The starting design is a nanobody (VHH) against the anti-sigma-B factor antagonist of Actinomadura rubteroloni. Every structure and binding effect described here is a prediction, however plausible, and none has been measured.

Target sequence: MMLTMAAPATDPDPRLDTTMRVAPGDGETMHLAVHGELDLATWAAFRDLLVSVADLWPRVVIDASGLTFCDARGLAALVAGAVRAERRGGRITLAHLRPNVAKVLRLAGLDRRFGLLAQGLRP

Starting design: EVQLVESGGGLVQAGGSLRLSCAASGSIFRIGVVGWYRQAPGKQRVVVASIDDDGSLNYSNSVKGRFTISRDNAKNTVYLQMNSLKPEDTAVYYCWLIGSNMKIYWGQGTQVTVSS

Folding the sequences together gives this model.
């Protein structure tokens, strides 16, 4: 059952949506599913969320199957989260990246930082 | 805008119980995750319990079986029942909430001190 409080009558839908599930087990892994575009309009809010999530959970797995676009600002958001996670000895990994976004990360030299080498080694 | 106010902390002897409350006021879009973390001096913050957006309850191993998180939707309040308290549970306890608008909200914290 979704946990809800009273919602405002209206608010514009963001071009980026997230859902969160704590993984079964020791409660130390957050699965963060992302849908939409990570760009000028959405990067700052996502950066702030990801940094906070990385402060709360030592392991964060971002399910990027719904992430359709990521530019340089989106990369900056991901890096900010990764840096925060590394400070506490944690990590952020990306799963199910679409080819266009995976290419952006590889061209920026970020594939090792987010575990893309492990994904690339799996058929 | 959402405000979170914690209450229920205090001094208790080992083996005792406390019930923390976190009352939410203001307007929230759909809630993603709500929960409690604690932070002892000089230590990293640690999530102790949470409720997912699908209602699933989660606990850290250090509190499993001793703490229970729950929610009263009519009062917009989240609770943490803490039983069998140990000196290592001594910390400031904070509630937090992540909304669908990707904003995270924090309470001001409530001190829990467990004497041996």
């Amino acid at each position: 059952m979704m946990l809800t409080m009273a919602a405002p009558a209206t608010d514009p839908d963001p071009r980026l949506d997230t859902t969160m599930r704590v993984a079964p087990g020791d409660g130390e892994t957050m699965h963060l599913a992302v849908h939409g575009e990570l760009d000028l309009a959405t990067w700052a809010a996502f950066r702030d969320l990801l940094v906070s999530v990385a402060d709360l959970w030592p392991r964060v797995v971002i399910d990027a199957s719904g992430l359709t676009f990521c530019d340089a600002r989106g990369l900056a958001a991901l890096v900010a989260g990764a840096v925060r996670a590394e400070r506490r000895g944690g990590r952020i990994t990306l799963a199910h990246l679409r080819p266009n976004v995976a290419k952006v990360l590889r061209l920026a030299g970020l594939d090792r930082r987010f575990g893309l080498l492990a994904q690339g080694l799996r058929p | 805008e959402v405000q979170l106010v914690e209450s229920g902390g205090g001094l208790v002897q080992a083996g005792g119980s406390l019930r923390l409350s976190c009352a939410a006021s203001g307007s929230i879009f759909r809630i993603g995750v709500v929960g409690w973390y604690r932070q002892a001096p000089g230590k990293q913050r640690v999530v102790v319990a949470s409720i997912d957006d699908d209602g699933s309850l989660n606990y850290s191993n250090s509190v499993k079986g001793r703490f229970t998180i729950s929610r009263d939707n009519a009062k917009n309040t989240v609770y943490l029942q803490m039983n069998s308290l140990k000196p290592e549970d001594t910390a400031v306890y904070y509630c937090w909430l992540i909304g669908s608008n990707m904003k995270i909200y924090w309470g001001q914290g409530t001190q829990v001190t467990v004497s041996s």

Numbering runs sequentially along each chain rather than by an antibody scheme. CDR2 lies along a target strand at M20, R21 and V22, while CDR1 reaches the target's M20 and N-terminal L3. CDR3 spans that strand and a target helix bearing L49 and S52, and framework residues cover the target's L56, W57 and R88. Each trial mutates the template, the best binder so far.

Trial 1 makes G32L and V33I in CDR1, and the pair is predicted to improve binding. G32 only grazes the target's M20, whereas leucine packs against it. I33 keeps the valine's contact with M20 and also reaches the target's W57. The added carbon probably covers this hydrophobic patch more fully. Both mutations enter the template.

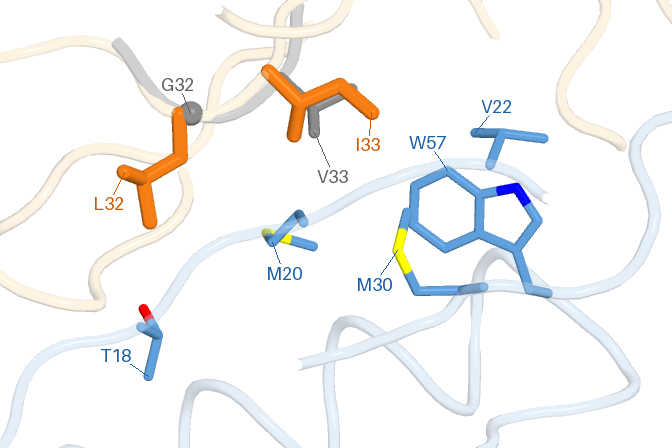
V33I and G32L near target M20, V22 and W57, with old side chains in gray, new ones in orange and target residues in blue. Dashes in these pictures mark polar contacts in a single prediction; the text goes by what most predictions agree on, which may be fewer bonds.

Trial 2, S50K in CDR2 with I104M in CDR3, ranks far worse. In the template, S50 brushes the target's V22 and I104 rests on its S52. The variant has no reliable pose, so its contacts cannot explain the result, though a long, charged lysine may be hard to fit at 50.

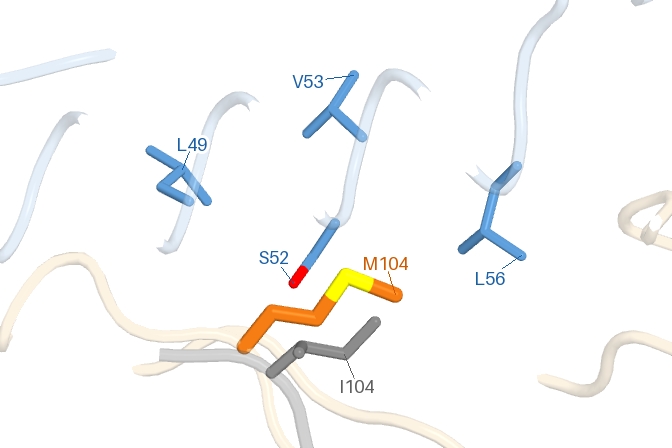
I104M beside target L49, S52, V53 and L56.

Trial 3 combines I31L in CDR1 with D53L in CDR2 and is expected to hurt badly. I31 packs on the target's L3 and M5, but leucine keeps only M5. D53 has a salt bridge to target R21 and a backbone hydrogen bond with L3, while L53 holds no lasting contact. Losing the charge pair is a plausible cost, though the two mutations are not separated.

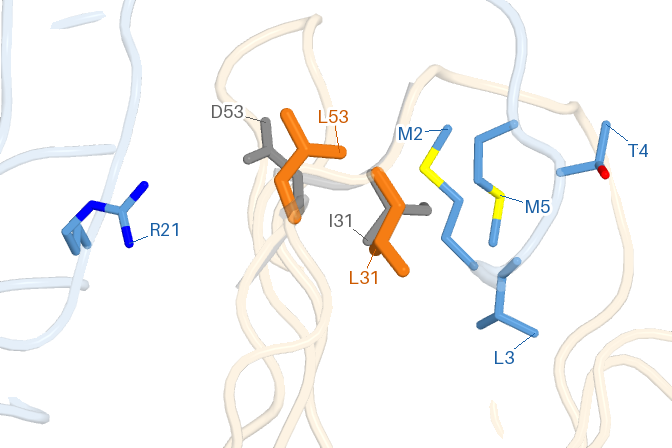
I31L and D53L with target L3, M5 and R21.

In trial 4, the CDR1 mutations I33W and V34F come out far behind in the prediction. They replace compact side chains that pack on the target's M20 and W57 (I33) and L3 (V34). No dependable pose emerges, so crowding by the two aromatic rings is only a guess.

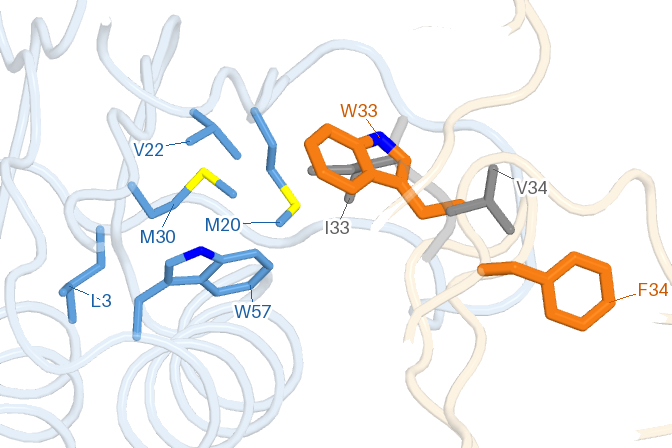
I33W and V34F near target L3, M20 and W57.

Trial 5, R30K in CDR1 and D52T in CDR2, is predicted to be neutral. R30 gives up a salt bridge to target D17. D52 packs on target R21 and hydrogen-bonds to the V22 backbone, where threonine makes only glancing contact. Neither original interaction seems essential, and the template is unchanged.

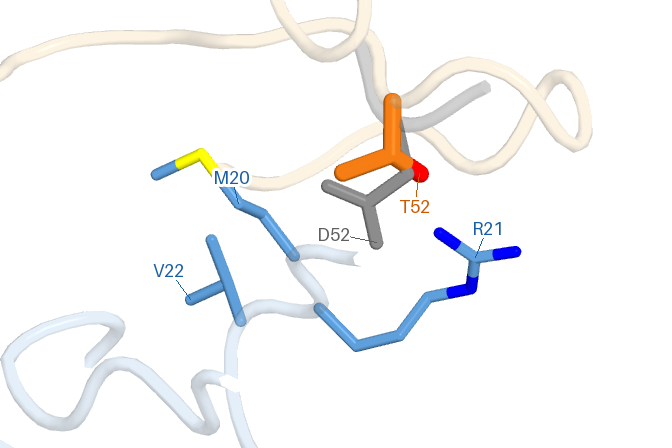
D52T beside target M20, R21 and V22.

With S50T and D52L, both in CDR2, trial 6 is predicted to impair binding severely. T50 adds a faint touch of target W57 to the serine's slight contact with V22. L52 still packs on target R21 but cannot hydrogen-bond to V22. Since threonine lost that bond without apparent harm, the cause may instead be leucine's hydrophobic bulk or the extra methyl at 50.

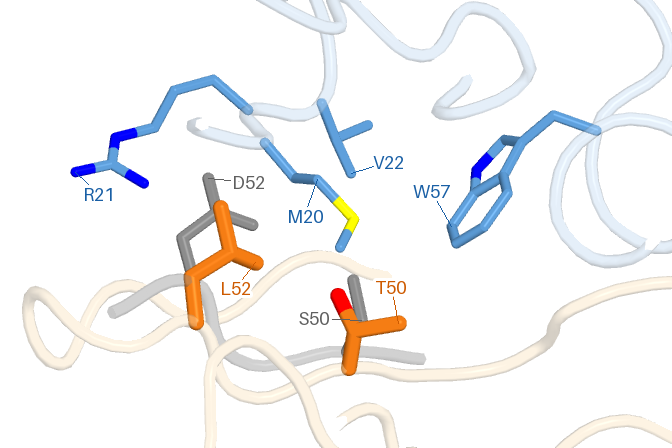
D52L and S50T with target R21, V22 and W57.

Trial 7 swaps isomers, L32I in CDR1 and I104L in CDR3, and ranks worse. Position 32 still packs on target M20, and L104 reaches target L56 as well as S52, but the binder's M102 loses target L16. The altered branching may disturb neighboring packing by more than the new contact repays.

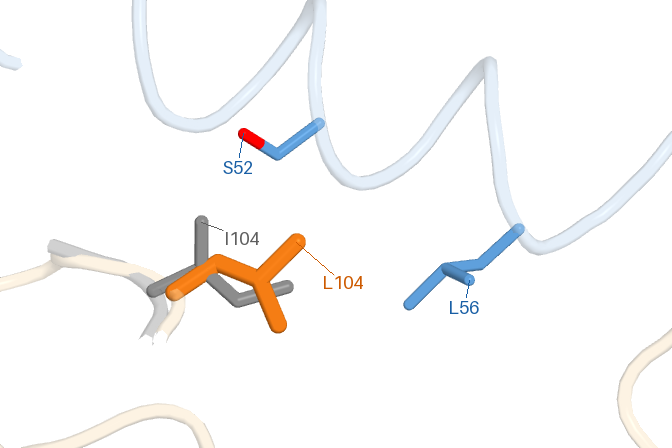
I104L next to target S52 and L56.

Trial 8 puts N101W and I104N into CDR3 and is predicted to be strongly deleterious. N101 barely reaches target D11, whereas tryptophan packs on P12. N104 trades packing on target S52 for a hydrogen bond to it. The binder's I31 loses target M5, but contacts are also gained elsewhere, so the size of the drop is unexplained.

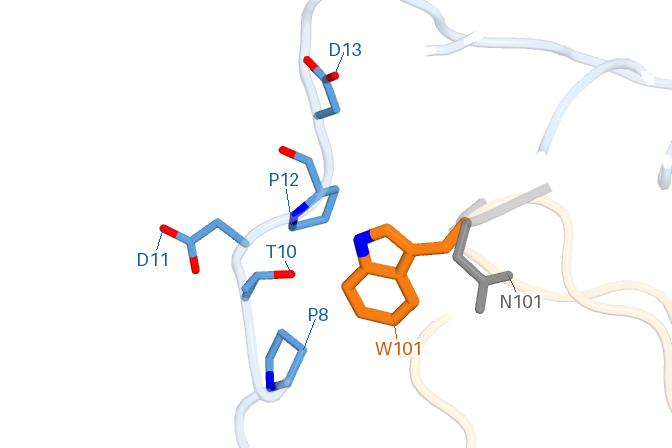
N101W among target P8, D11, P12 and D13.

Trial 9, V34E in CDR1 with S50G in CDR2, ranks far worse. Position 34 stops packing on target L3, position 50 loses its light touch on V22, and the pose shifts. A carboxylate is probably a poor substitute for valine against a leucine, and glycine may loosen CDR2.

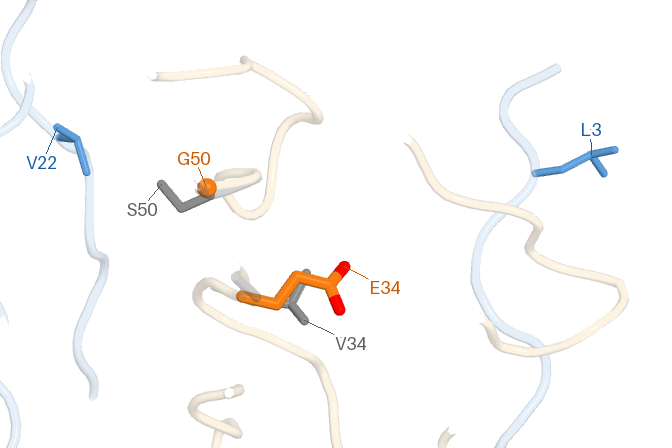
V34E and S50G with target L3 and V22.

Trial 10 pairs I28L in CDR1 with S50T in CDR2 and is expected to hurt. I28 skims target A6 through A9, while leucine skims M2, and T50 again grazes V22 and W57. Such weak contacts explain little. S50T is shared with trial 6, which makes it a suspect, although it is never tested alone.

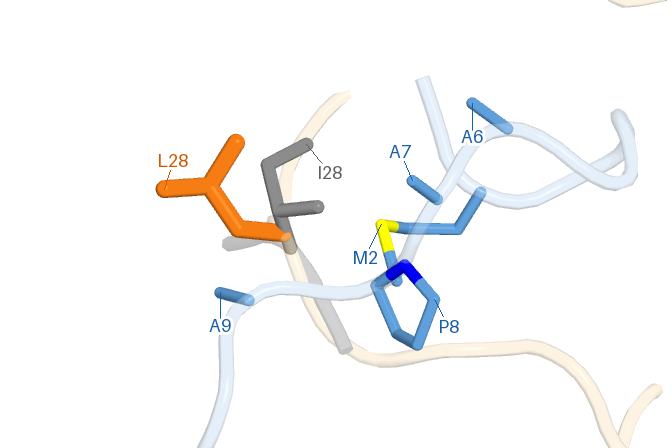
I28L near target M2 and A6 through A9.

For trial 11, I33P in CDR1 and L97R in CDR3, the prediction comes out far behind the template. Proline loses target W57 and scarcely meets M20, while neither residue at 97 has a stable target contact. The pose moves, and the binder's I31 and L32 lose their packing too. Proline may distort CDR1, or arginine may upset the nanobody's own structure.

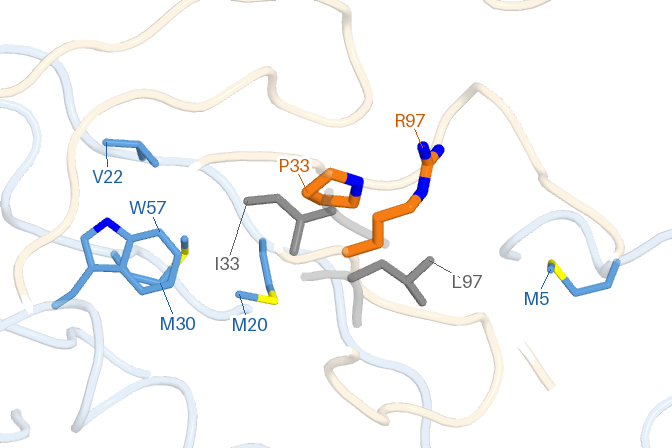
I33P and L97R with target M5, M20 and W57.

Trial 12 makes D54R and N58H in CDR2 and ranks about level, leaving the template as it is. R54 still packs on target R21, but a like charge replaces the salt bridge, and the binder's D52 loses its hold on R21 and V22. H58 keeps the asparagine's packing on target V22 and adds a hydrogen bond to its backbone, which may offset those losses.

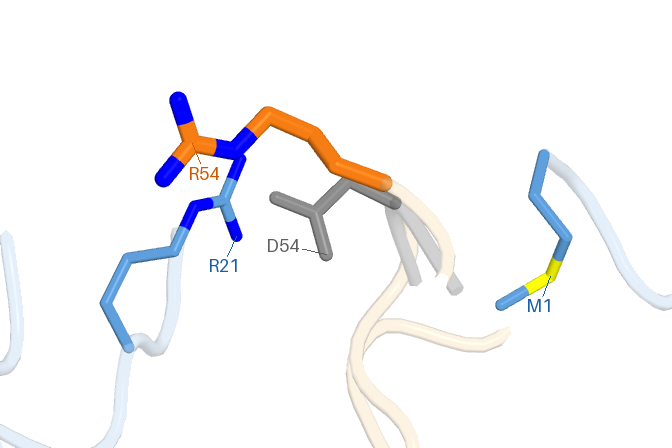
D54R beside target M1 and R21.

In trial 13, I31Q in CDR1 and N101R in CDR3 are predicted to impair binding sharply. Glutamine abandons the packing on target L3 and M5, and R101, like the asparagine, only brushes D11 without forming a salt bridge. The pose shifts and CDR2 loses contacts, suggesting that a hydrophobic residue at 31 helps seat the binder.

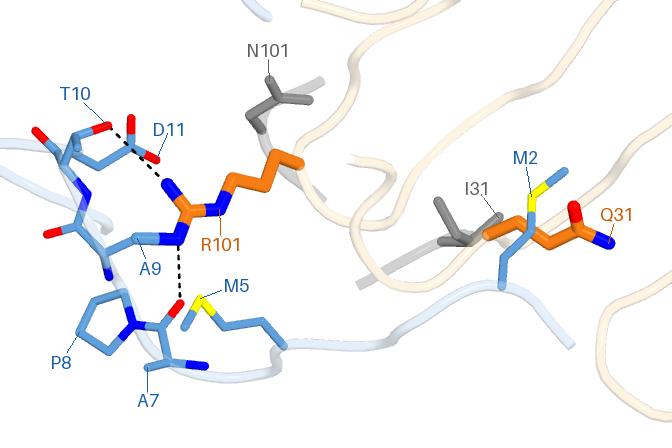
N101R and I31Q near target M5 and D11.

Trial 14, G99Q and I104T in CDR3, is predicted to be beneficial. Position 99 has no persistent target contact before or after. T104 keeps the packing on target S52 and adds a hydrogen bond, as suits a branched side chain with a hydroxyl facing serine. An indirect effect of Q99 on the loop is also possible. Both are carried forward.

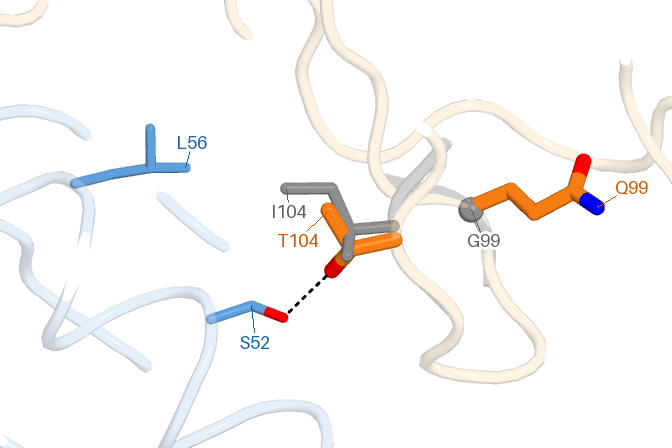
I104T and G99Q with target S52 and L56.

Trial 15 tries F29M in CDR1 and I98T in CDR3, with essentially no predicted change. Methionine drops the phenylalanine's packing on target D11 and P12, and T98 keeps target M20 but loses L49. T104's hydrogen bond also goes, while framework R45 gains a salt bridge to target D55, perhaps in compensation. Neither mutation is kept.

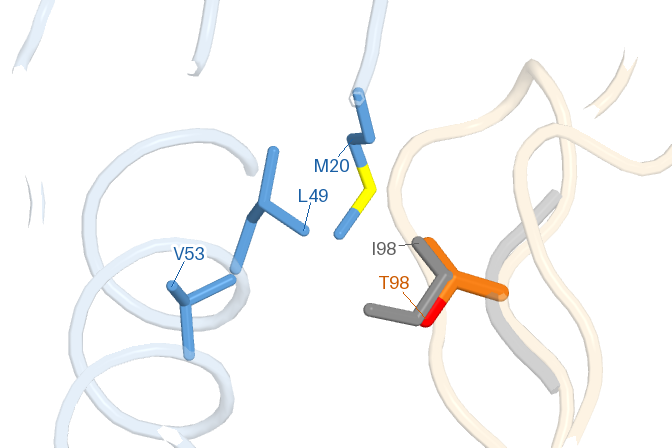
I98T near target M20, L49 and V53.

Trial 16, I31K in CDR1 with T104N in CDR3, ranks worse. Lysine makes none of the isoleucine's contacts with target L3 and M5. N104 packs on target S52 without the hydrogen bond, and framework W106 loses target L56. As in trial 13, a polar residue at 31 may be part of the cost.

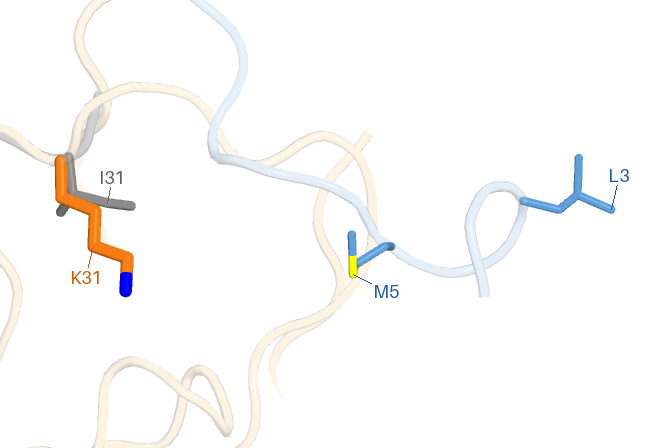
I31K beside target L3 and M5.

The CDR2 mutations of trial 17, G55A and Y59K, are predicted to be neutral and are not adopted. Position 55 stays clear of the target, and lysine at 59 skirts the target's D26 and G27 just as tyrosine does. Both positions appear peripheral.

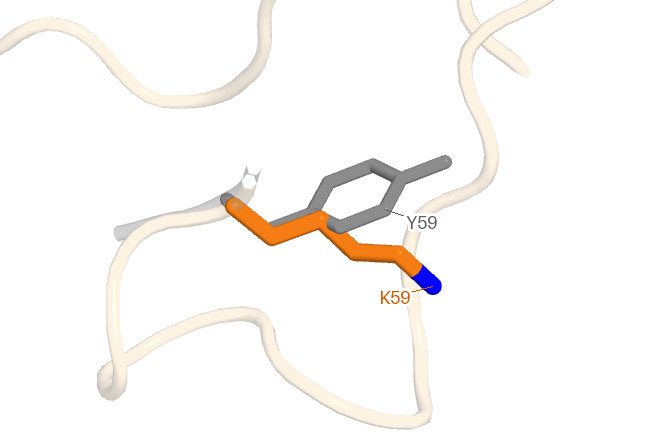
Y59K, with no target residue close enough to be drawn.

Trial 18 brings F29V in CDR1 and D52E in CDR2, which are expected to help. Valine gives up the packing on target D11 and P12. E52 retains the aspartate's packing on target R21 and hydrogen bond to the V22 backbone, and gains a salt bridge to R21, presumably through its longer reach. That is the likelier source of the gain, though it is not isolated. Both join the template, even though I31 loses target L3 and D54 stops packing on R21.

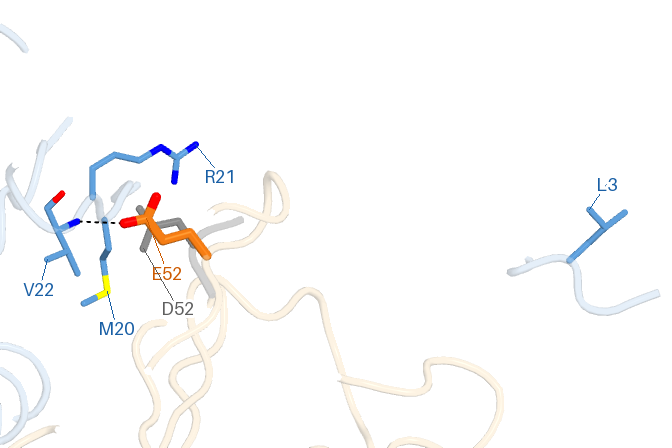
D52E with target M20, R21 and V22.

Trial 19, E52G in CDR2 and M102F in CDR3, comes out about even in the prediction. Glycine forfeits all of the glutamate's contacts. F102 keeps the methionine's packing on target L16, A45, F46 and L49 and extends it to D17 and T18, while the binder's D54 packs on R21 again. Gains and losses may cancel, and the template stands.

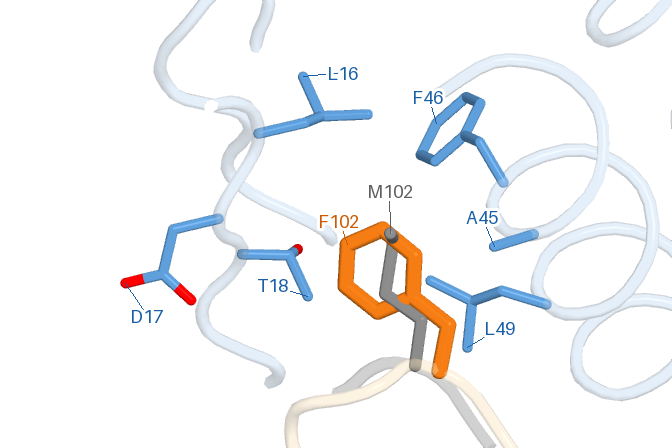
M102F among target L16, D17, T18, A45, F46 and L49.

The best design is the template from trial 18, carrying F29V, G32L, V33I, D52E, G99Q and I104T. It ranks far better than the start, and its interface is predicted with confidence.

Final design: EVQLVESGGGLVQAGGSLRLSCAASGSIVRILIVGWYRQAPGKQRVVVASIEDDGSLNYSNSVKGRFTISRDNAKNTVYLQMNSLKPEDTAVYYCWLIQSNMKTYWGQGTQVTVSS

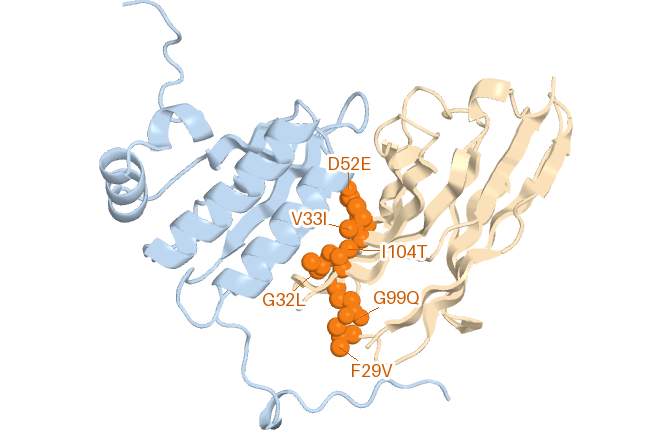
The whole final complex, with the target in pale blue, the binder in pale orange and side chains that differ from the start as orange spheres.

Mutations were tested only in pairs, so preferences at single positions remain inferences. The predictions favor hydrophobic cover of the target's M20, W57 and L49 by the binder's L32, I33 and I98, with methionine or possibly phenylalanine at 102 against target L16, A45 and F46. Framework Y37, V47, W96 and W106 pack on target L56, and Q44 and R45 hold R88, though none of these is varied.

At the polar sites, the predictions favor acidic residues at 52 to 54 around target R21, with glutamate at 52, although the charges at 52 and 54 can be lost in neutral pairs. Threonine at 104 suits target S52. The predictions argue for keeping I31, V34, S50 and D53, and for avoiding polar residues at 31, proline or tryptophan at 33, a charge or aromatic ring at 34, and large side chains at 101.